User: The target is a bacterial tetratricopeptide repeat protein.

Target sequence: MNERKTMYLSDINPELNSKINNIMCESRQAKTLQERIDGLMKAWDLIPKPATQFVTPTSGLCSEISGRFKELKDYSKALEWINIALEARKTVPDGSTFLWAGIIYYELGDMENAYKYFDLAYKELRYTPFSTEDKKYWQFYKQRKEELNPKKKAKK

Starting minibinder: LKRFPQSASAQRRIRRDALLFARRQGVRSAAARRSILERAAERISNPKYGSPGEIIDRLKPVVLRLLA

Computed backbone of the complex, before any changes:
Amino acid sequence: MNERKTMYLSDINPELNSKINNIMCESRQAKTLQERIDGLMKAWDLIPKPATQFVTPTSGLCSEISGRFKELKDYSKALEWINIALEARKTVPDGSTFLWAGIIYYELGDMENAYKYFDLAYKELRYTPFSTEDKKYWQFYKQRKEELNPKKKAKK
Amino acid sequence: LKRFPQSASAQRRIRRDALLFARRQGVRSAAARRSILERAAERISNPKYGSPGEIIDRLKPVVLRLLA
Repeated sequence: MNERKTMYLSDINPELNSKINNIMCESRQAKTLQERIDGLMKAWDLIPKPATQFVTPTSGLCSEISGRFKELKDYSKALEWINIALEARKTVPDGSTFLWAGIIYYELGDMENAYKYFDLAYKELRYTPFSTEDKKYWQFYKQRKEELNPKKKAKK
Repeated sequence: LKRFPQSASAQRRIRRDALLFARRQGVRSAAARRSILERAAERISNPKYGSPGEIIDRLKPVVLRLLA
């Protein structure tokens, strides 16, 4: 069976898609972390379920929610939400979602999965997605990558 | 009229990521880059699309067609 469909809410219900994205934009104006989470959860409640049937807005929303739980240092919840984003993107993988998954695994101490997802992000978007994040993620990825492929300095 | 949901920073991300995808696919000419940016501008201005991630997704087939 090869019929996992790529669906965007904007193709099905563009007005609802716009409403959800406006709520997400408004949440970025919130003055407290809890207010931002509350706003993002309002957007989540509006996405028709199962939310993972839609690539967007589900992937971006869940990545933002994951980010808020990372700020709270609740890395377990951050992982739950980024896994929903990854599922929504199963038919359309992207480097930004992979980077965020790598970040959450890094903070959990799961360095094998952190490297795996950072490598997926790098292969698609190279350094660019790392450039706006804490330098430790890029340094970890680059160091581990050199450890896994150590040949460069000995030869040319 | 409804506002476009794409902030200035979102618009920059869309253009940047589309051009990076194109470079990864081997697109290097100035003319092809201009065409990609024109297609990005069309999608950024379309109120149907609510998110940068969706616009980037929809630009990838456009880039691939330039290689065909």

Advisor: All structures and outcomes here are computed rather than measured, with each effect reflecting how a structure prediction rates the interface.

User: What happens with L20T, R24K and D57R in the binder?

Advisor: This variant ranks far lower than the start, with no reliable placement on the target. Originally, Leu20 rests on target Thr128 and Arg24 hydrogen-bonds to the backbone of target Lys123. Asp57 forms a salt bridge with target Arg89, so an arginine there could turn attraction into repulsion.

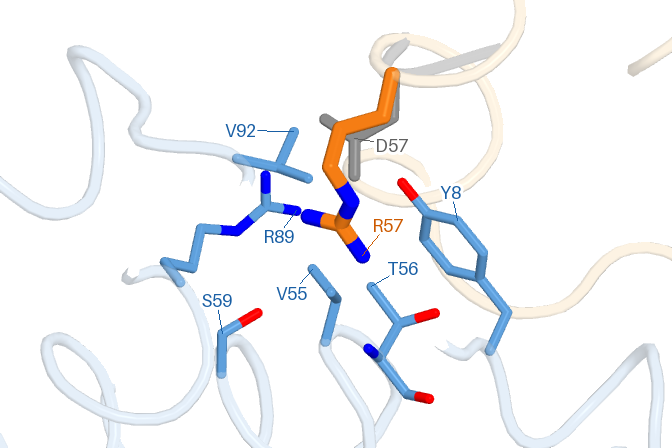
D57R on the earlier pose near target Tyr8 and Arg89, with the old side chain gray, the new orange and target residues blue. Each close-up shows one of several predicted models, with close polar atoms joined by dashes; the discussion ignores those that don't recur across predictions.

User: How about K2I, D57N, R58Y and K60R?

Advisor: Predicted affinity decreases sharply, and the binding geometry becomes uncertain. Lys2 has no stable contact to lose, and Arg60 retains a positive charge. Neutralizing Asp57 and Arg58, however, removes the charges that pair with target Arg89 and Asp11, a plausible cost.

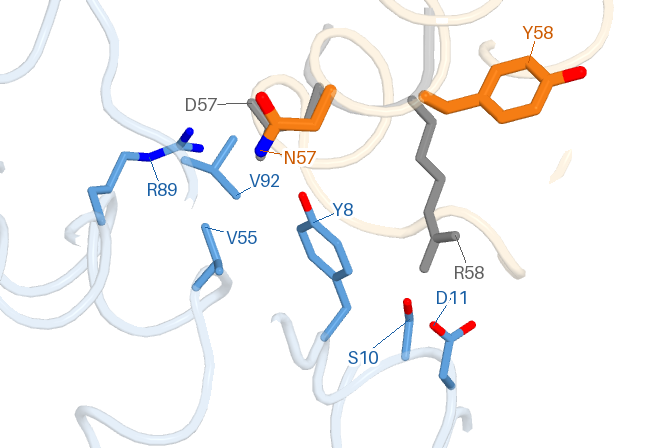
R58Y and D57N on the earlier pose, near target Tyr8, Asp11 and Arg89.

User: And L20M, K48L and K60V?

Advisor: The calculation strongly disfavors them and settles on no clear pose. Loop residue Lys48 normally pairs with target Asp11, and Lys60 in helix 3 with target Glu124. Hydrophobic replacements cannot make either salt bridge, which may matter more than the conservative change at 20.

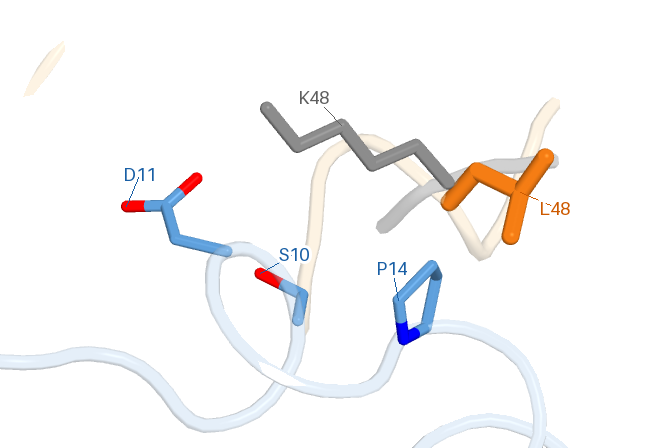
K48L on the earlier pose, near target Ser10 and Asp11.

User: What if K48L comes with E54N?

Advisor: The pair scores far below the start, without a dependable pose. Besides the Lys48 charge, it gives up Glu54, which lies against target Tyr8 and hydrogen-bonds to target Ser10 and Thr56. The shorter asparagine may not span those partners.

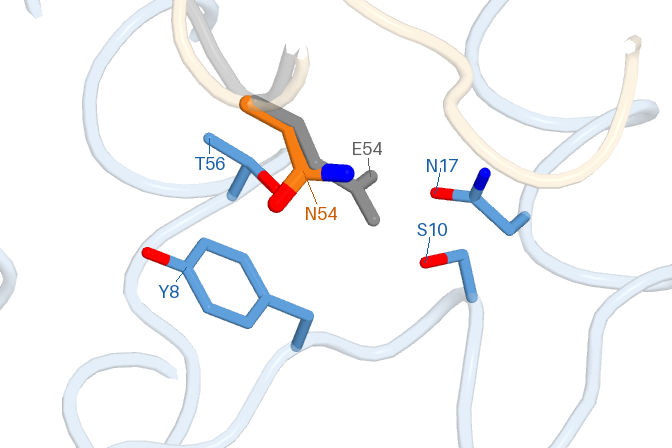
E54N on the earlier pose, near target Tyr8, Ser10 and Thr56.

User: What do E54L, D57P and R58H do?

Advisor: Their predicted effect is strongly negative, leaving the docking unresolved. All three original residues lie in helix 3 and contact target Tyr8. Leucine cannot supply Glu54's hydrogen bonds, histidine is a poor substitute in Arg58's salt bridge, and proline may distort the helix.

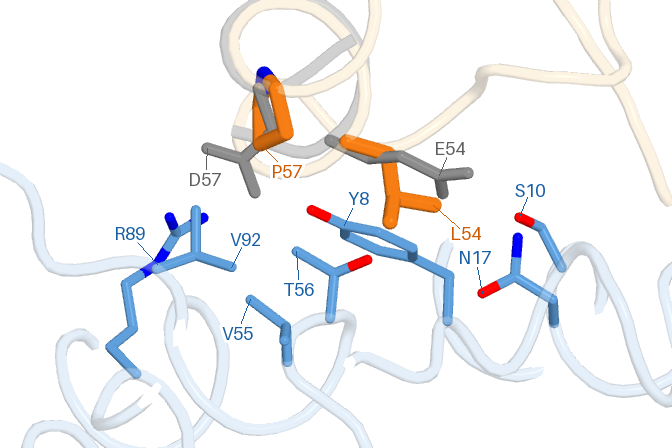
E54L and D57P on the earlier pose, near target Tyr8, Thr56 and Arg89.

User: How do R13T, R16Y and D57W fare?

Advisor: They rank much lower, and no trustworthy complex emerges. In helix 1, Arg13 only grazes target Ser96, while Arg16 leans on target Thr128. Asp57 hydrogen-bonds to target Tyr8 and fits against target Val92, a spot that may not accommodate bulky, uncharged tryptophan.

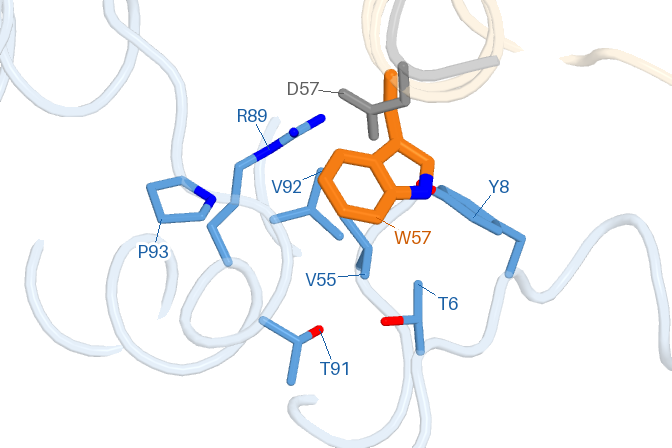
D57W on the earlier pose, near target Tyr8, Arg89 and Val92.

User: What about R24E with S51R?

Advisor: Predicted affinity falls steeply, with no well-defined pose. Arg24 sits near target Arg126, so glutamate looks complementary, although it cannot donate the hydrogen bond to target Lys123. Ser51 just brushes target Asn21 and Thr56, where arginine might crowd the loop. Either edit could be responsible.

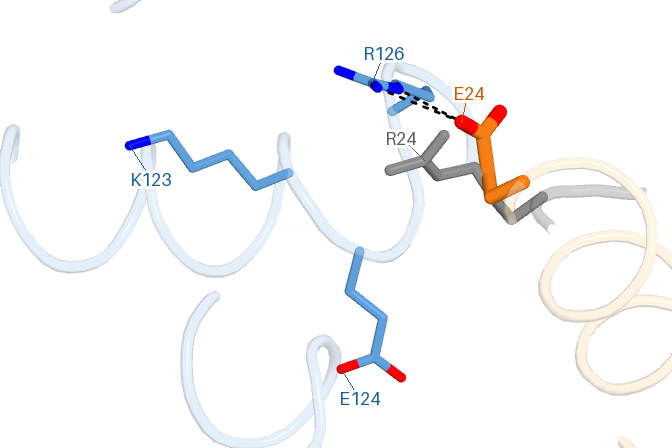
R24E near target Lys123, Glu124 and Arg126.

User: And K2F, R24Q, R58V and K60S?

Advisor: This set is heavily disfavored, and its placement is unclear. It removes four positive charges, including the binder's partners for target Asp11 and Glu124. Short valine probably also covers less of target Tyr8 than Arg58 does.

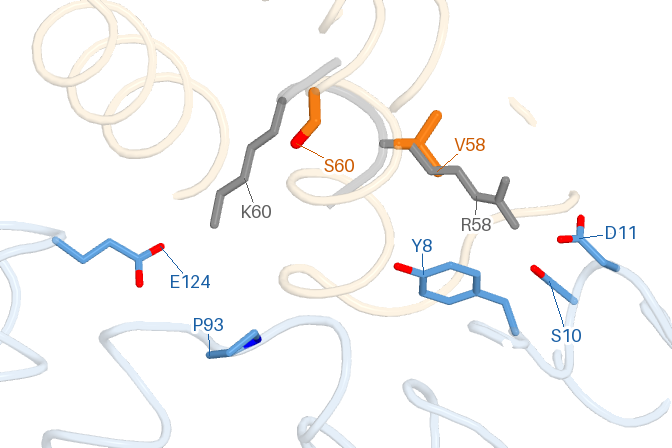
R58V and K60S on the earlier pose, near target Tyr8, Asp11 and Glu124.

User: What comes of D57L and K60M?

Advisor: They score well below the start, with no convincing pose. Both side chains could offer packing, but neither can form the salt bridges to target Arg89 and Glu124. That suggests hydrophobic surface cannot replace this pair of charges.

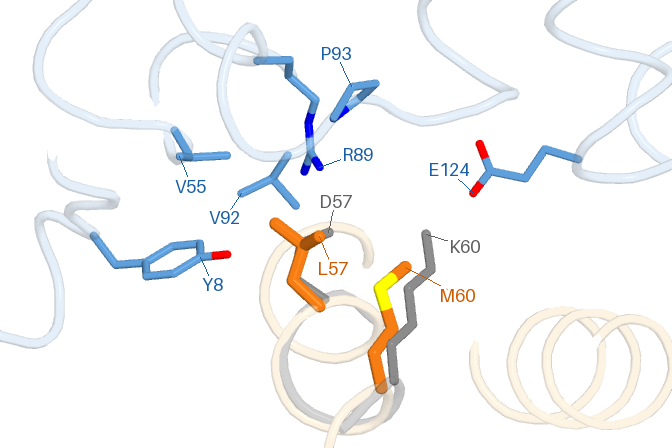
D57L and K60M on the earlier pose, near target Arg89 and Glu124.

User: What about F21Y, R24L and S51D?

Advisor: The variant ranks higher and becomes the running best. Leu24 packs against target Arg126, giving up the backbone hydrogen bond but plausibly relieving repulsion between like charges. Asp51 sits more firmly on target Thr56 than serine does, and Leu20 shifts from target Thr128 to Leu125. Position 21 has no lasting contact before or after. The edits' separate contributions are unknown.

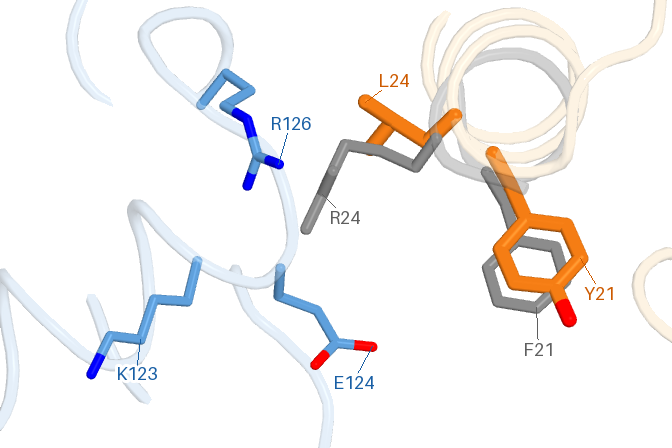
R24L and F21Y, with target Lys123, Glu124 and Arg126.

User: On that design, what do L20I, K48R, D51N and E54L do?

Advisor: The predicted effect is large and negative, and the pose is no longer dependable. Three edits are conservative, though they alter residues touching target Leu125, Asp11 and Thr56. E54L removes the group that hydrogen-bonds to target Ser10 and Thr56, making it a reasonable suspect.

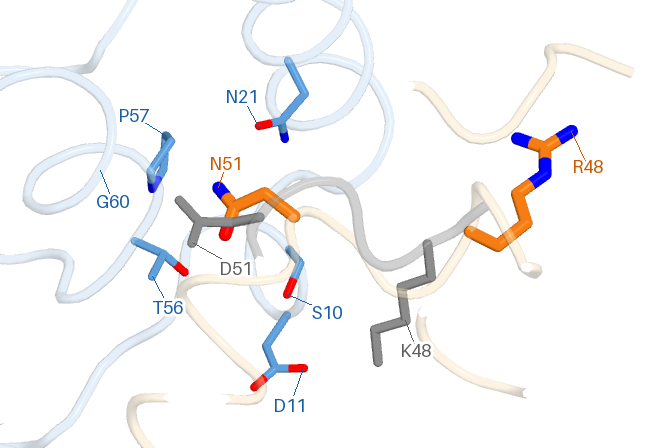
K48R and D51N on the earlier pose, near target Ser10, Asp11 and Thr56.

User: How about D17I and E38R?

Advisor: Predicted affinity increases, so both carry forward into the running best. Position 17 in helix 1 touches target Leu125 before and after, and isoleucine presumably suits that nonpolar neighbor better than aspartate. Position 38 in helix 2 stays out of steady contact, so contacts cannot explain any part it plays.

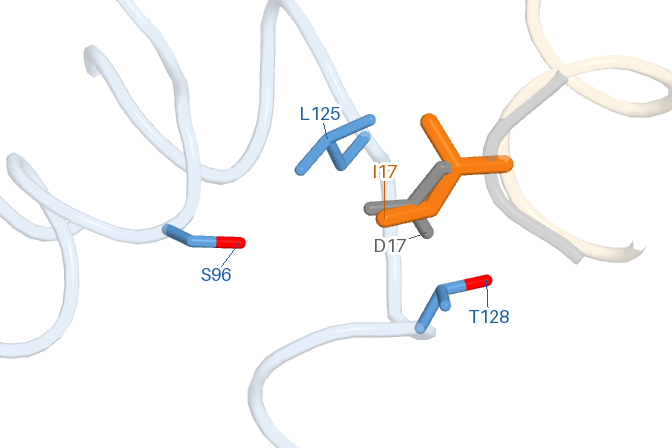
D17I near target Ser96, Leu125 and Thr128.

User: And F4H, E54G and D57F?

Advisor: These rank far below the running best, with no settled pose. Phe4 lies against target Asn22 and Cys25, where histidine would be more polar. Glycine and phenylalanine eliminate both acidic groups around target Tyr8, and glycine may also loosen helix 3.

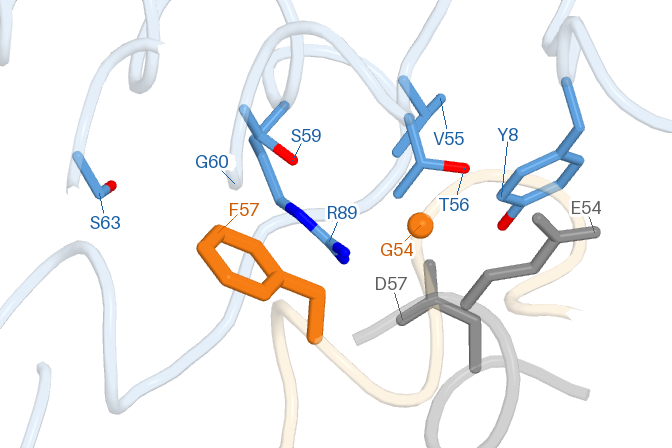
D57F and E54G on the earlier pose, near target Tyr8, Thr56 and Arg89.

User: What happens with L24H, P47I and E54Q?

Advisor: The calculation strongly disfavors this variant, and the binder shifts. Gln54 still touches target Tyr8 but hydrogen-bonds to target Asp11 instead of Ser10 and Thr56. His24 adds contacts with target Leu125 and Thr128, Asp51 gains a hydrogen bond to target Thr56, and position 47 remains uninvolved. Meanwhile Phe4 and Ile17 lose their packing, so the new contacts apparently do not compensate.

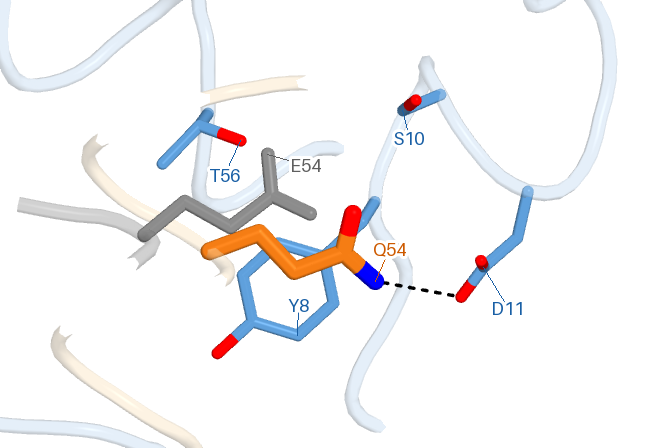
E54Q near target Tyr8, Ser10, Asp11 and Thr56.

User: What about I17E, G53P, E54Q and D57E?

Advisor: Predicted affinity drops greatly, and the arrangement is uncertain. Glu17 returns a charge to the position facing target Leu125. Proline replaces a glycine that skims target Arg89, while the changes at 54 and 57 could disturb the hydrogen bonds around target Tyr8, even though 57 stays acidic.

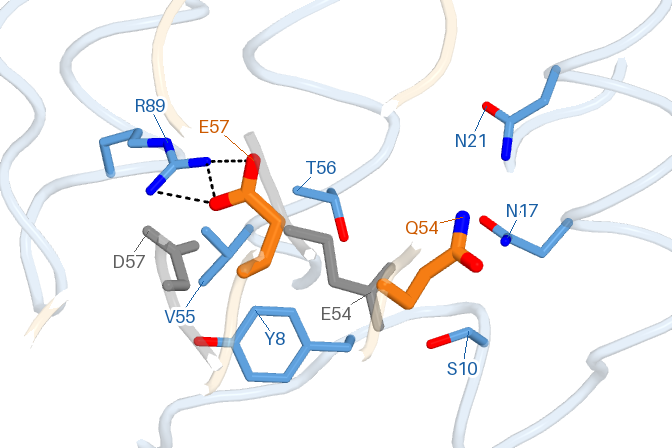
E54Q and D57E near target Tyr8, Thr56 and Arg89.

User: How do A10T, L20R, G50Q and L67A compare?

Advisor: They score above the running best, and all four carry forward. Arg20 keeps leucine's packing on target Leu125 and adds a hydrogen bond to target Thr128. Where Gly50 hardly reaches target Asn21, Gln50 packs against it and hydrogen-bonds to target Ser18 and Asn22. Arg16 also gains a hydrogen bond to target Ser131, and Leu24 reaches target Leu125. Positions 10 and 67 make no steady contact, so the gain plausibly comes from 20 and 50, though neither is tested alone.

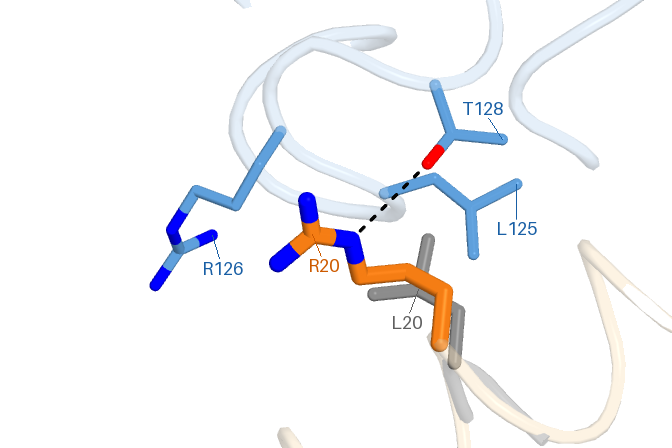
L20R near target Leu125, Arg126 and Thr128.

User: And F4S, I17M and D57P?

Advisor: The variant ranks much lower and lacks a credible pose. Serine is probably too small to replace Phe4 across target Asn22, Cys25 and Glu26. Methionine keeps position 17 nonpolar, but proline removes the charge facing target Arg89 and may bend helix 3.

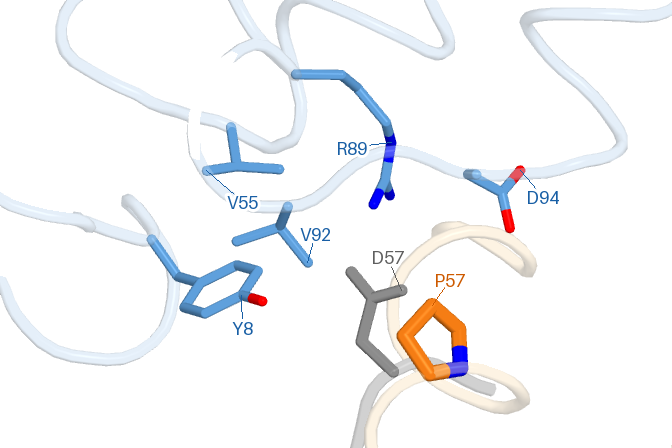
D57P near target Tyr8, Arg89 and Val92.

User: What do F4W, L24K, K48Q and R58I do?

Advisor: Their predicted effect is strongly negative. Trp4 fails to hold Phe4's contacts, and Lys24 trades packing on target Leu125 and Arg126 for a hydrogen bond to the Lys123 backbone. Gln48 only brushes the target and Ile58 loses steady contact, so both salt bridges to target Asp11 disappear. Arg20 gains packing on target Arg126, but Asp57 leaves target Val92. The combined losses likely explain the drop.

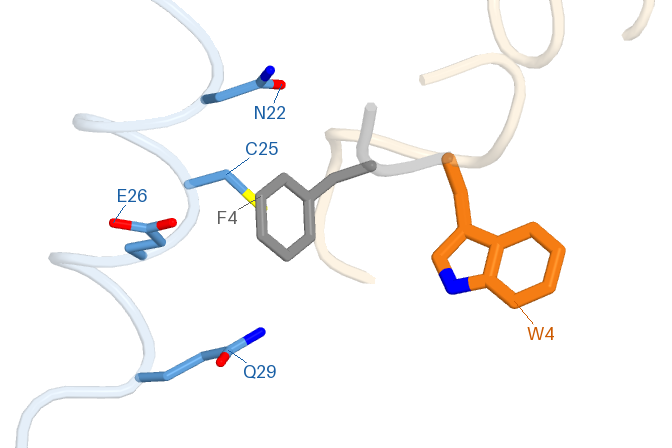
F4W near target Asn22, Cys25 and Glu26.

User: Which design is best overall, and what does this target want?

Advisor: The best carries A10T, D17I, L20R, F21Y, R24L, E38R, G50Q, S51D and L67A. It ranks far higher than the start, with a confidently predicted interface.

Final sequence: LKRFPQSASTQRRIRRIALRYARLQGVRSAAARRSILRRAAERISNPKYQDPGEIIDRLKPVVLRLAA

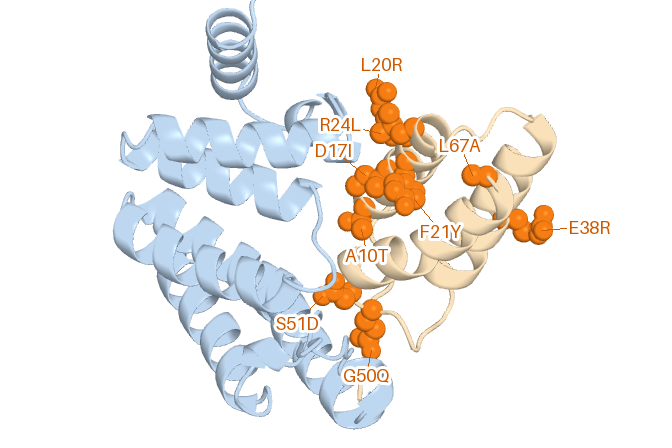
The final complex, with the target pale blue, the binder pale orange and side chains that differ from the start as orange spheres.

The predictions favor a charged core in helix 3 and the preceding loop: Glu54 for target Ser10 and Thr56, Asp57 for target Tyr8 and Arg89, Lys48 and Arg58 for target Asp11, and Lys60 for target Glu124. Every variant altering this core ranks far lower, although each changes several residues at once.

Around it, they favor nonpolar Ile17 and Leu24 against target Leu125, with Arg20 both packing there and hydrogen-bonding to target Thr128. In the loops, Gln50 suits the polar patch at target Ser18 and Asn22, Asp51 rests on target Thr56, and Phe4 covers target Cys25.

The calculations argue against neutralizing or reversing the core charges, putting proline or glycine in their place, replacing Phe4, or placing a charge at 17 or 24.